Mutating a nanobody against a CI repressor helix-turn-helix protein

The target is a bacteriophage CI repressor helix-turn-helix domain-containing protein from Flavobacteriaceae.

Target sequence, possibly one domain of the protein: MSTILTVFGLIAQNEGITISALEKQIGASKGVLSRALKNKTDIQTKWLAALVENYPNYNPSWILMGKGPMFKPQTPDDLHPIAEDSSEYQLREKITVLEERIAALKEANEALKESNATLKELKLFLEKRISDLEGE

Starting nanobody, numbered sequentially along the chain: QVQLQESGGGLVQPGGSLRLSCAASGDIEFVDNLGWYRQSPGKQRELVATIINDEIQLHVYSVKGRFTISRENAKNAWYLQMNSLKPEDTGVYYCHAVLQRGLRSWGQGTQVTVSS

Predicted structure:
Amino acid sequence: MSTILTVFGLIAQNEGITISALEKQIGASKGVLSRALKNKTDIQTKWLAALVENYPNYNPSWILMGKGPMFKPQTPDDLHPIAEDSSEYQLREKITVLEERIAALKEANEALKESNATLKELKLFLEKRISDLEGE
Amino acid sequence: QVQLQESGGGLVQPGGSLRLSCAASGDIEFVDNLGWYRQSPGKQRELVATIINDEIQLHVYSVKGRFTISRENAKNAWYLQMNSLKPEDTGVYYCHAVLQRGLRSWGQGTQVTVSS
């Protein structure tokens, strides 16, 4: 299996998503990555470009050649605070969006936990009712 | 819910081998992807190897050729065979599963120490 093809699977696993979800994230038609991974076939270079664009925290040398760390080096935030006002503004906007997404995911996770707890209680109730009816 | 339990960690000399095991129980039919992560002292937990779509084995480059992930479906278990171990492989190794809807399940971890 090619080094490039392997990277798509590794990134999907590290992001906690399925290959189908990764296809959707990068704008690929369903099955493009899944079939390539299963059949060990080449993919179009446009999907590599889309991967890098959608996951910019990953190190390009690692993606292309398997060299170096998986993620880009973190940059100290105070070494060169030169005329980057527009860049800092863009980063602050991204942080705000990500914080909102985290909050929404946490709220959804709590709702799912409550729903699972309710379904578990209902399951136990129904199992007891079935047992009672079978004993009659 | 999926419960994961690791075993097989220990102390080993450089160049030695270990085989880690992960036993899964619960709603295992909902597991989409499975794998192994490790955490070295003072570092973040990092991916080591994975099996995706129940059949495609992938390894990060730092362990490729030395580690092999495998799965035994009849026992609901997967393994990490670690050969040619190096001191930099020292850390806590975690069994990991990605469930449907992107939920993650983790084992409690098993210590691997590679030292003279």

All structures and binding effects here are computed predictions that only experiments could confirm.

The first variant carries L58P in the binder's CDR2, and predicted affinity falls sharply. Leu58 rests against Thr6, Gly9 and Leu10 on a target helix, whereas the proline variant yields no reliable binding pose. Proline probably cannot cover the same surface, and its ring may also distort the backbone.

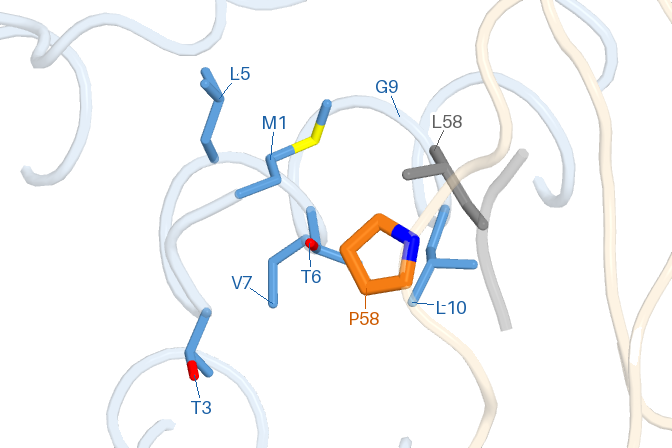
L58P laid onto the earlier pose near target Thr6, Gly9 and Leu10, with the old side chain in gray, the new one in orange and target residues in blue. Dashes in these pictures mark polar contacts in a single prediction; a bond that most other predictions lack is treated as absent in the text.

With G102Q in CDR3, predicted affinity rises sharply. Gly102 only grazes target Gly16, and the glutamine has no stable partner in this model. The gains appear elsewhere: the binder's Gly35 backbone hydrogen-bonds to target Gln13, while its Tyr37 and Thr50 pack against target Gln13 and Leu10, respectively. Binder Arg104 loses a bond to the backbone of target Asn14. Replacing a flexible glycine may steady the loop and help indirectly. This variant becomes the working design.

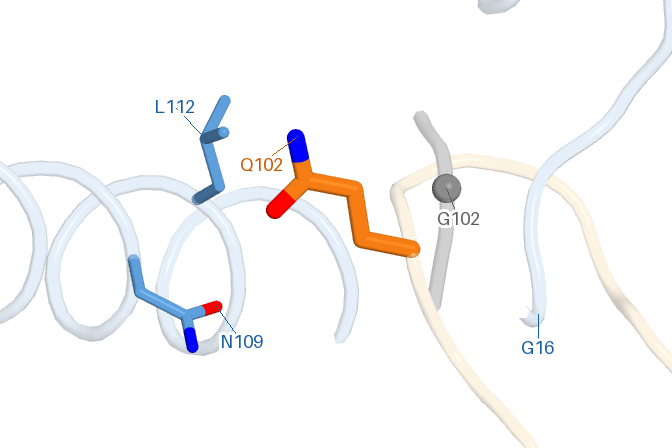
G102Q with target Gly16, Asn109 and Leu112.

Next is N33M in CDR1, whose predicted effect is strongly negative. Asn33 hydrogen-bonds to the backbone of target Ile17. Methionine instead lies against target Ala12, Gln13 and Ile17, and the added packing appears to be a poor exchange for a polar group that satisfies the backbone of a target loop.

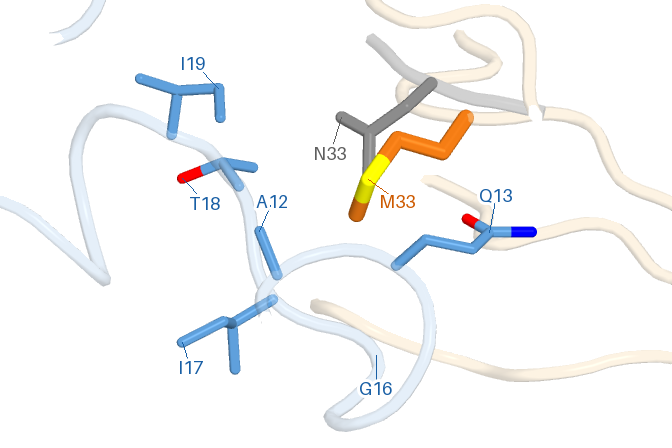
N33M beside target Ala12, Gln13 and Ile17.

Combining N33F and L34D in CDR1 greatly decreases predicted affinity. Asn33 bonds to the target's Ile17 backbone and Leu34 brushes target Gln13, but the mutated binder cannot be placed with confidence. Phenylalanine cannot supply that bond, and aspartate puts a charge at a hydrophobic position. Either or both could be responsible.

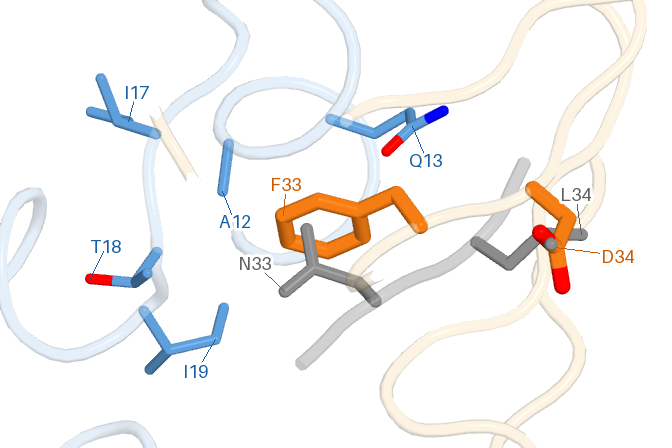
N33F and L34D near target Gln13, Ile17 and Thr18.

For N33D, predicted affinity falls steeply. Aspartate only skims target Gln13, Ile17, Thr18 and Ile19, and the bond to Ile17 disappears, as does the one from binder Gly35 to Gln13. Aspartate resembles asparagine in shape but lacks its amide NH2, which suggests that this position needs a hydrogen-bond donor, and perhaps a neutral one.

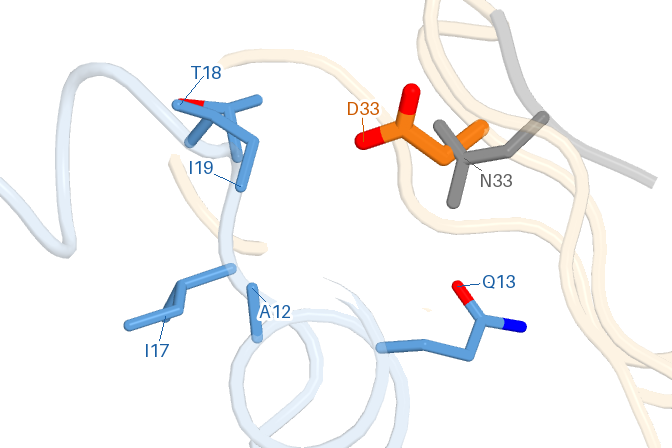
N33D with target Gln13, Ile17, Thr18 and Ile19.

The CDR3 mutation R101Y has a large negative predicted effect. Arg101 lightly touches target Leu112, Ser115 and Asn116, while tyrosine settles against target Ala108. Binder Tyr37 gains a hydrogen bond to target Asn14, but target Gln13 loses its packing with Tyr37 and its bond to binder Gly35. The ring may seat the loop differently, at a cost its new contact does not repay.

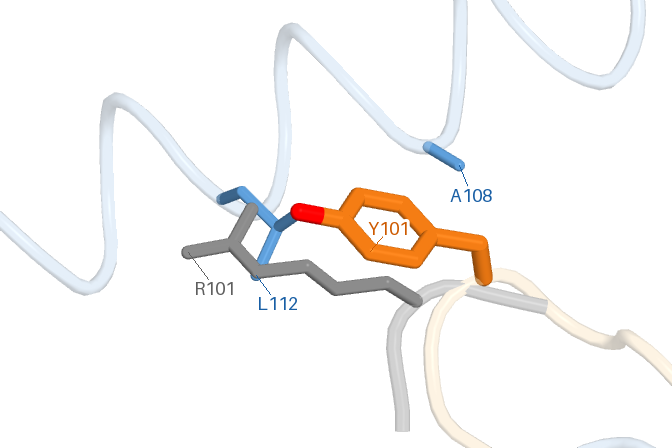
R101Y near target Ala108 and Leu112, with the old binder laid onto the new pose.

E55G, in CDR2, brings a large decrease in predicted affinity. Glu55 sits just within reach of target Lys38, and glycine makes no lasting contact. Binder Gly35, Tyr37 and Thr50 lose contacts with target Gln13 and Leu10, although new bonds form to target Asn14 and Glu15. Lost attraction to the lysine's positive charge or a looser CDR2 could account for the drop.

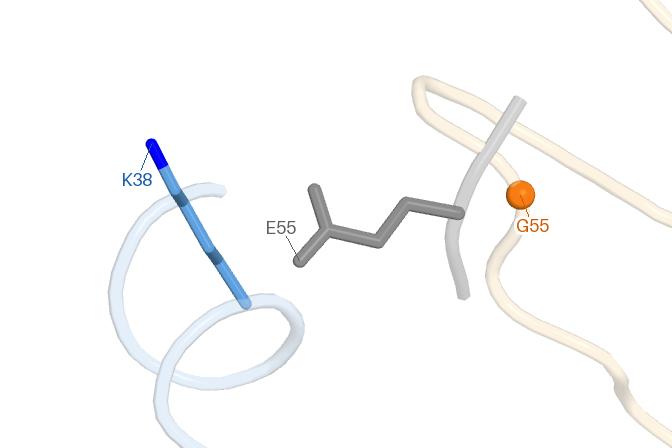
E55G with target Lys38.

When D27Y and E29D enter CDR1 together, predicted affinity falls substantially. Asp27 forms a salt bridge with target Lys120, and tyrosine finds no steady contact to replace it. Binder position 29 has no regular partner with either acid. Some contacts with target Gln13 and Leu10 also go. The broken charge pair is a plausible cause, but neither mutation is tested alone.

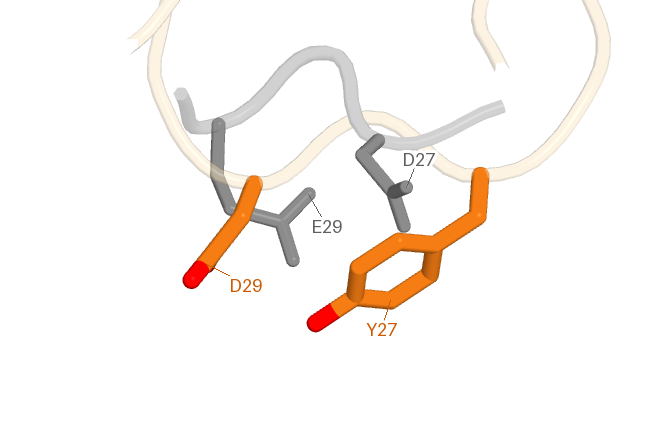
D27Y and E29D, with the old binder laid onto the new pose and no target residue close enough to draw.

The predicted effect of G35L in CDR1 is strongly negative. Gly35 bonds to target Gln13 through its backbone; leucine presses a side chain against that residue instead, and the pose shifts. The binder's framework picks up contacts with target Asn14, Met70 and Phe71, but its Asp32 leaves target Thr18, and its Asn33 and Tyr37 lose bonds to the target backbone. There seems to be too little room for leucine in the original arrangement.

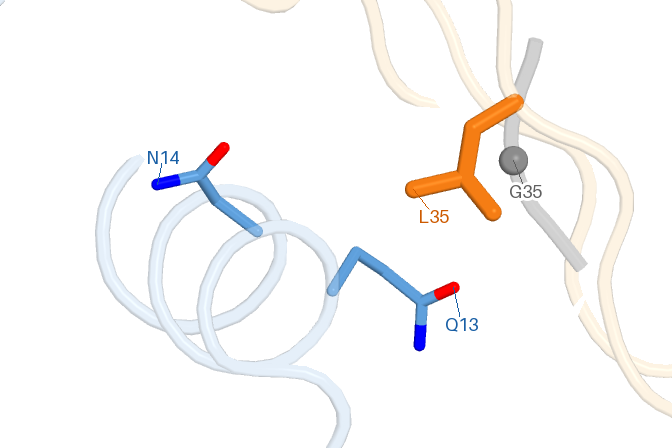
G35L beside target Gln13 and Asn14.

Pairing L34V in CDR1 with H59Y in CDR2 increases predicted affinity. Where Leu34 hardly meets target Gln13, Val34 forms a backbone hydrogen bond to it. Tyr59, like the histidine before it, only brushes target Thr6 and Leu10, and binder Val60 loses its packing on Leu10. Valine favors an extended backbone and may help align the new bond, although the gain cannot be assigned to either mutation. Both join G102Q in the working design.

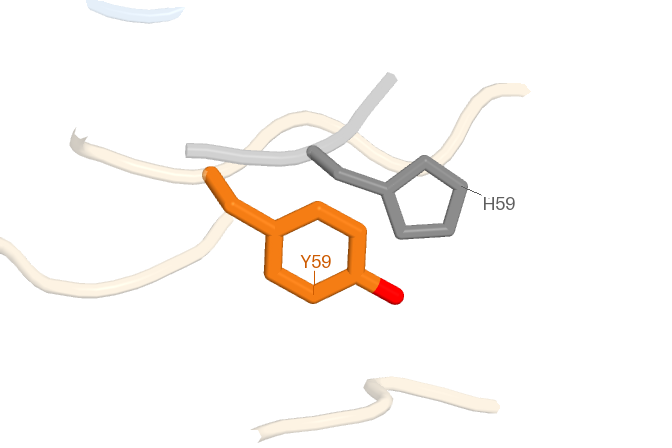
H59Y, with no target residue near enough to be shown.

With L58T in CDR2, predicted affinity decreases sharply. Leu58 now spans target Met1, Thr6, Gly9 and Leu10, of which threonine keeps only Thr6 and Leu10. A shorter, more polar side chain probably covers this patch poorly, especially where Gly9 leaves the helix surface open. New framework packing on target Met70 and Leu10 does not compensate.

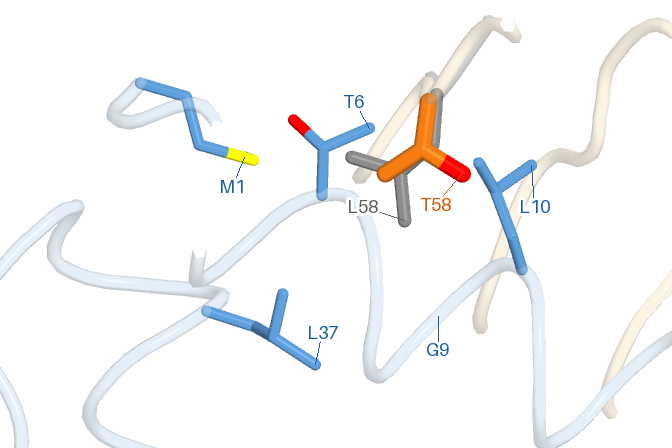
L58T with target Met1, Thr6, Gly9 and Leu10.

Nearby in CDR2, I56L makes predicted affinity fall. Ile56 lies against target Leu37 and Lys38. Leucine keeps Leu37 but trades Lys38 for target Met1, and binder Thr50 loses contact with target Leu10. Since these side chains are similar in size and hydrophobicity, the position of the branch probably matters.

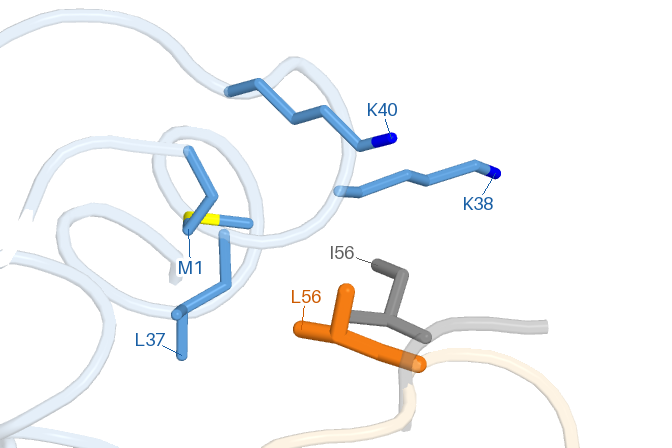
I56L among target Met1, Leu37, Lys38 and Lys40.

A variant with G35A in CDR1 and L58D in CDR2 shows a steep fall in predicted affinity. No dependable pose emerges, so the fate of Gly35's bond to target Gln13 and of Leu58's packing cannot be traced. Burying a charge against the largely nonpolar surface around target Gly9 and Leu10 is likely to be costly, though the alanine may contribute.

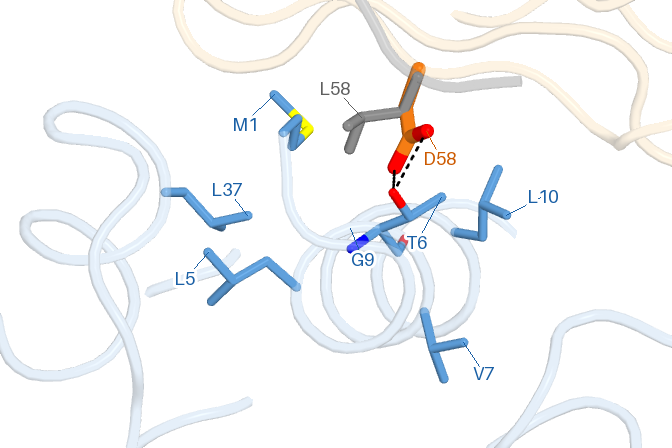
L58D near target Met1, Thr6, Gly9 and Leu10.

R104N in CDR3 has a positive predicted effect. Both arginine and asparagine rest against target Gly16 and hydrogen-bond to its backbone. Binder Gln102 gains a bond to the backbone of target Thr18, while target Gln13 loses its bond to binder Gly35 and its packing with binder Tyr37. Those same losses are therefore unlikely to explain the earlier drops by themselves. The shorter amide may hold Gly16 with less flexibility and let CDR3 settle more favorably. R104N is added to the working design.

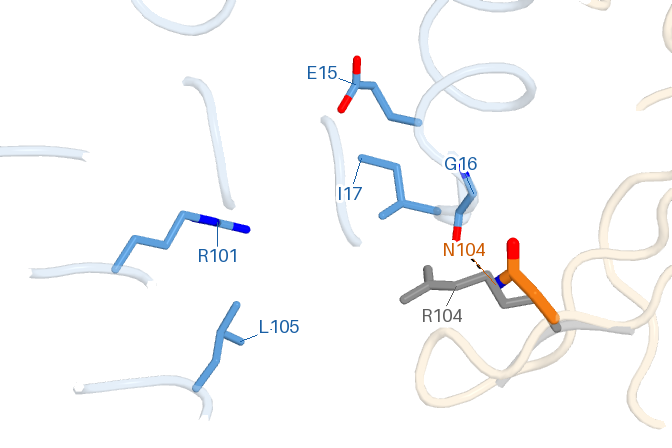
R104N with target Glu15, Gly16 and Ile17.

On its own, G35A decreases predicted affinity. Binder Gly35 now only grazes target Gln13, whereas alanine packs against it, and binder Asn33 and Val34 lose their hydrogen bonds to that glutamine. Together with G35L, this suggests that even a methyl group crowds the polar contacts here.

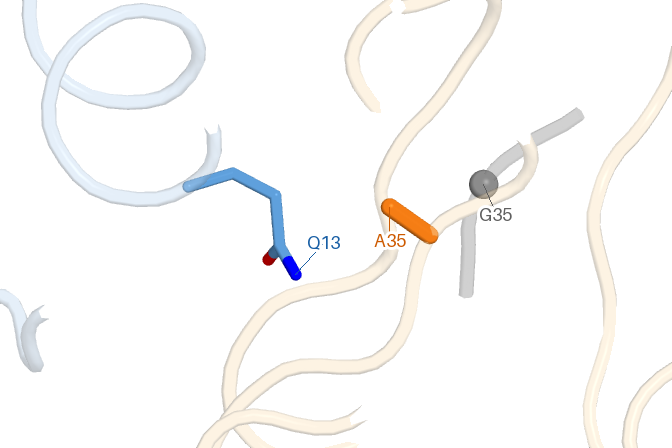
G35A beside target Gln13.

For L58I in CDR2 together with L99F in CDR3, the predicted effect is negative. Ile58 keeps leucine's current contacts with target Met1, Thr6 and Gly9 and adds Leu10, while Phe99 loses the faint touch that Leu99 makes on target Thr18. Binder Gly35 and Val60 regain contacts, but binder Gln102 loses its bond to Thr18 and binder Asn104 its packing on target Gly16. A disturbed CDR3 may be responsible, though the two mutations cannot be separated.

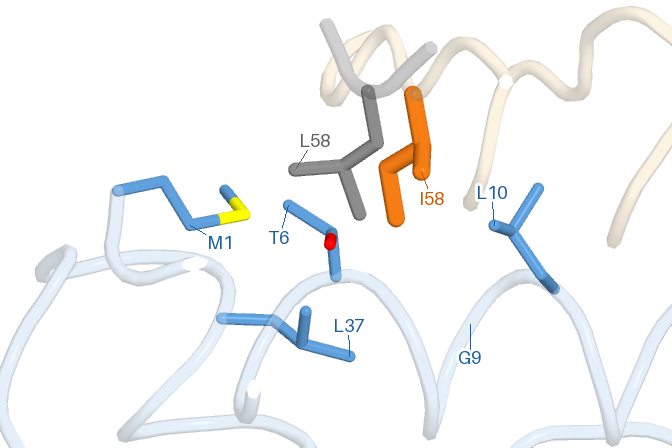
L58I with target Met1, Thr6, Gly9 and Leu10.

The best design overall carries L34V, H59Y, G102Q and R104N. Its predicted affinity is far higher than that of the starting nanobody, and its interface is modelled with confidence.

Final sequence: QVQLQESGGGLVQPGGSLRLSCAASGDIEFVDNVGWYRQSPGKQRELVATIINDEIQLYVYSVKGRFTISRENAKNAWYLQMNSLKPEDTGVYYCHAVLQRQLNSWGQGTQVTVSS

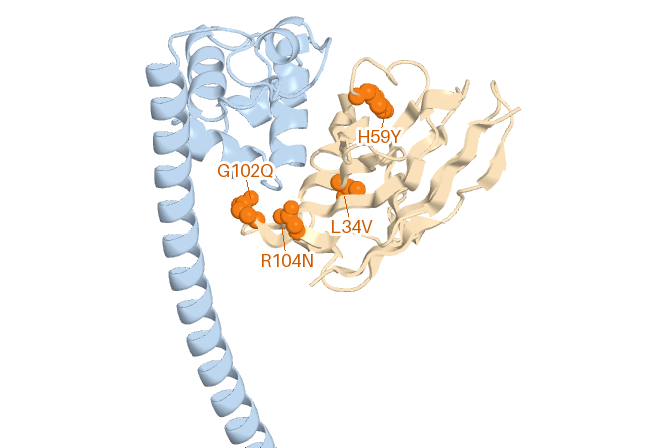
The whole final complex, with the target in pale blue, the binder in pale orange and the side chains that differ from the start as orange spheres.

The predictions favor a binder that surrounds target Gln13 with hydrogen bonds, here from binder Asn33, Val34, Tyr37, Thr50 and His96. They also favor neutral amides along the adjoining target loop, where binder Asn104, Asn33 and Gln102 bond to the backbones of Gly16, Ile17 and Thr18, respectively. Binder Asp32 and Val98 pack against the same loop.

Beside this polar region, the models favor aliphatic side chains of particular shapes: binder Leu58 over target Met1, Thr6 and Gly9, and binder Ile56 against target Leu37 and Lys38, supported by binder Leu47 and Ile52. Val34 and Tyr59 are favored as a pair, and the binder's Glu55, Arg101 and possibly Asp27 appear worth keeping despite their peripheral positions.

The predictions argue against adding a side chain at binder position 35, removing the amide at 33, or placing proline or a short polar residue at 58. Against this target, extra packing tends to lower predicted affinity when it displaces the hydrogen bonds around Gln13 and the neighboring loop.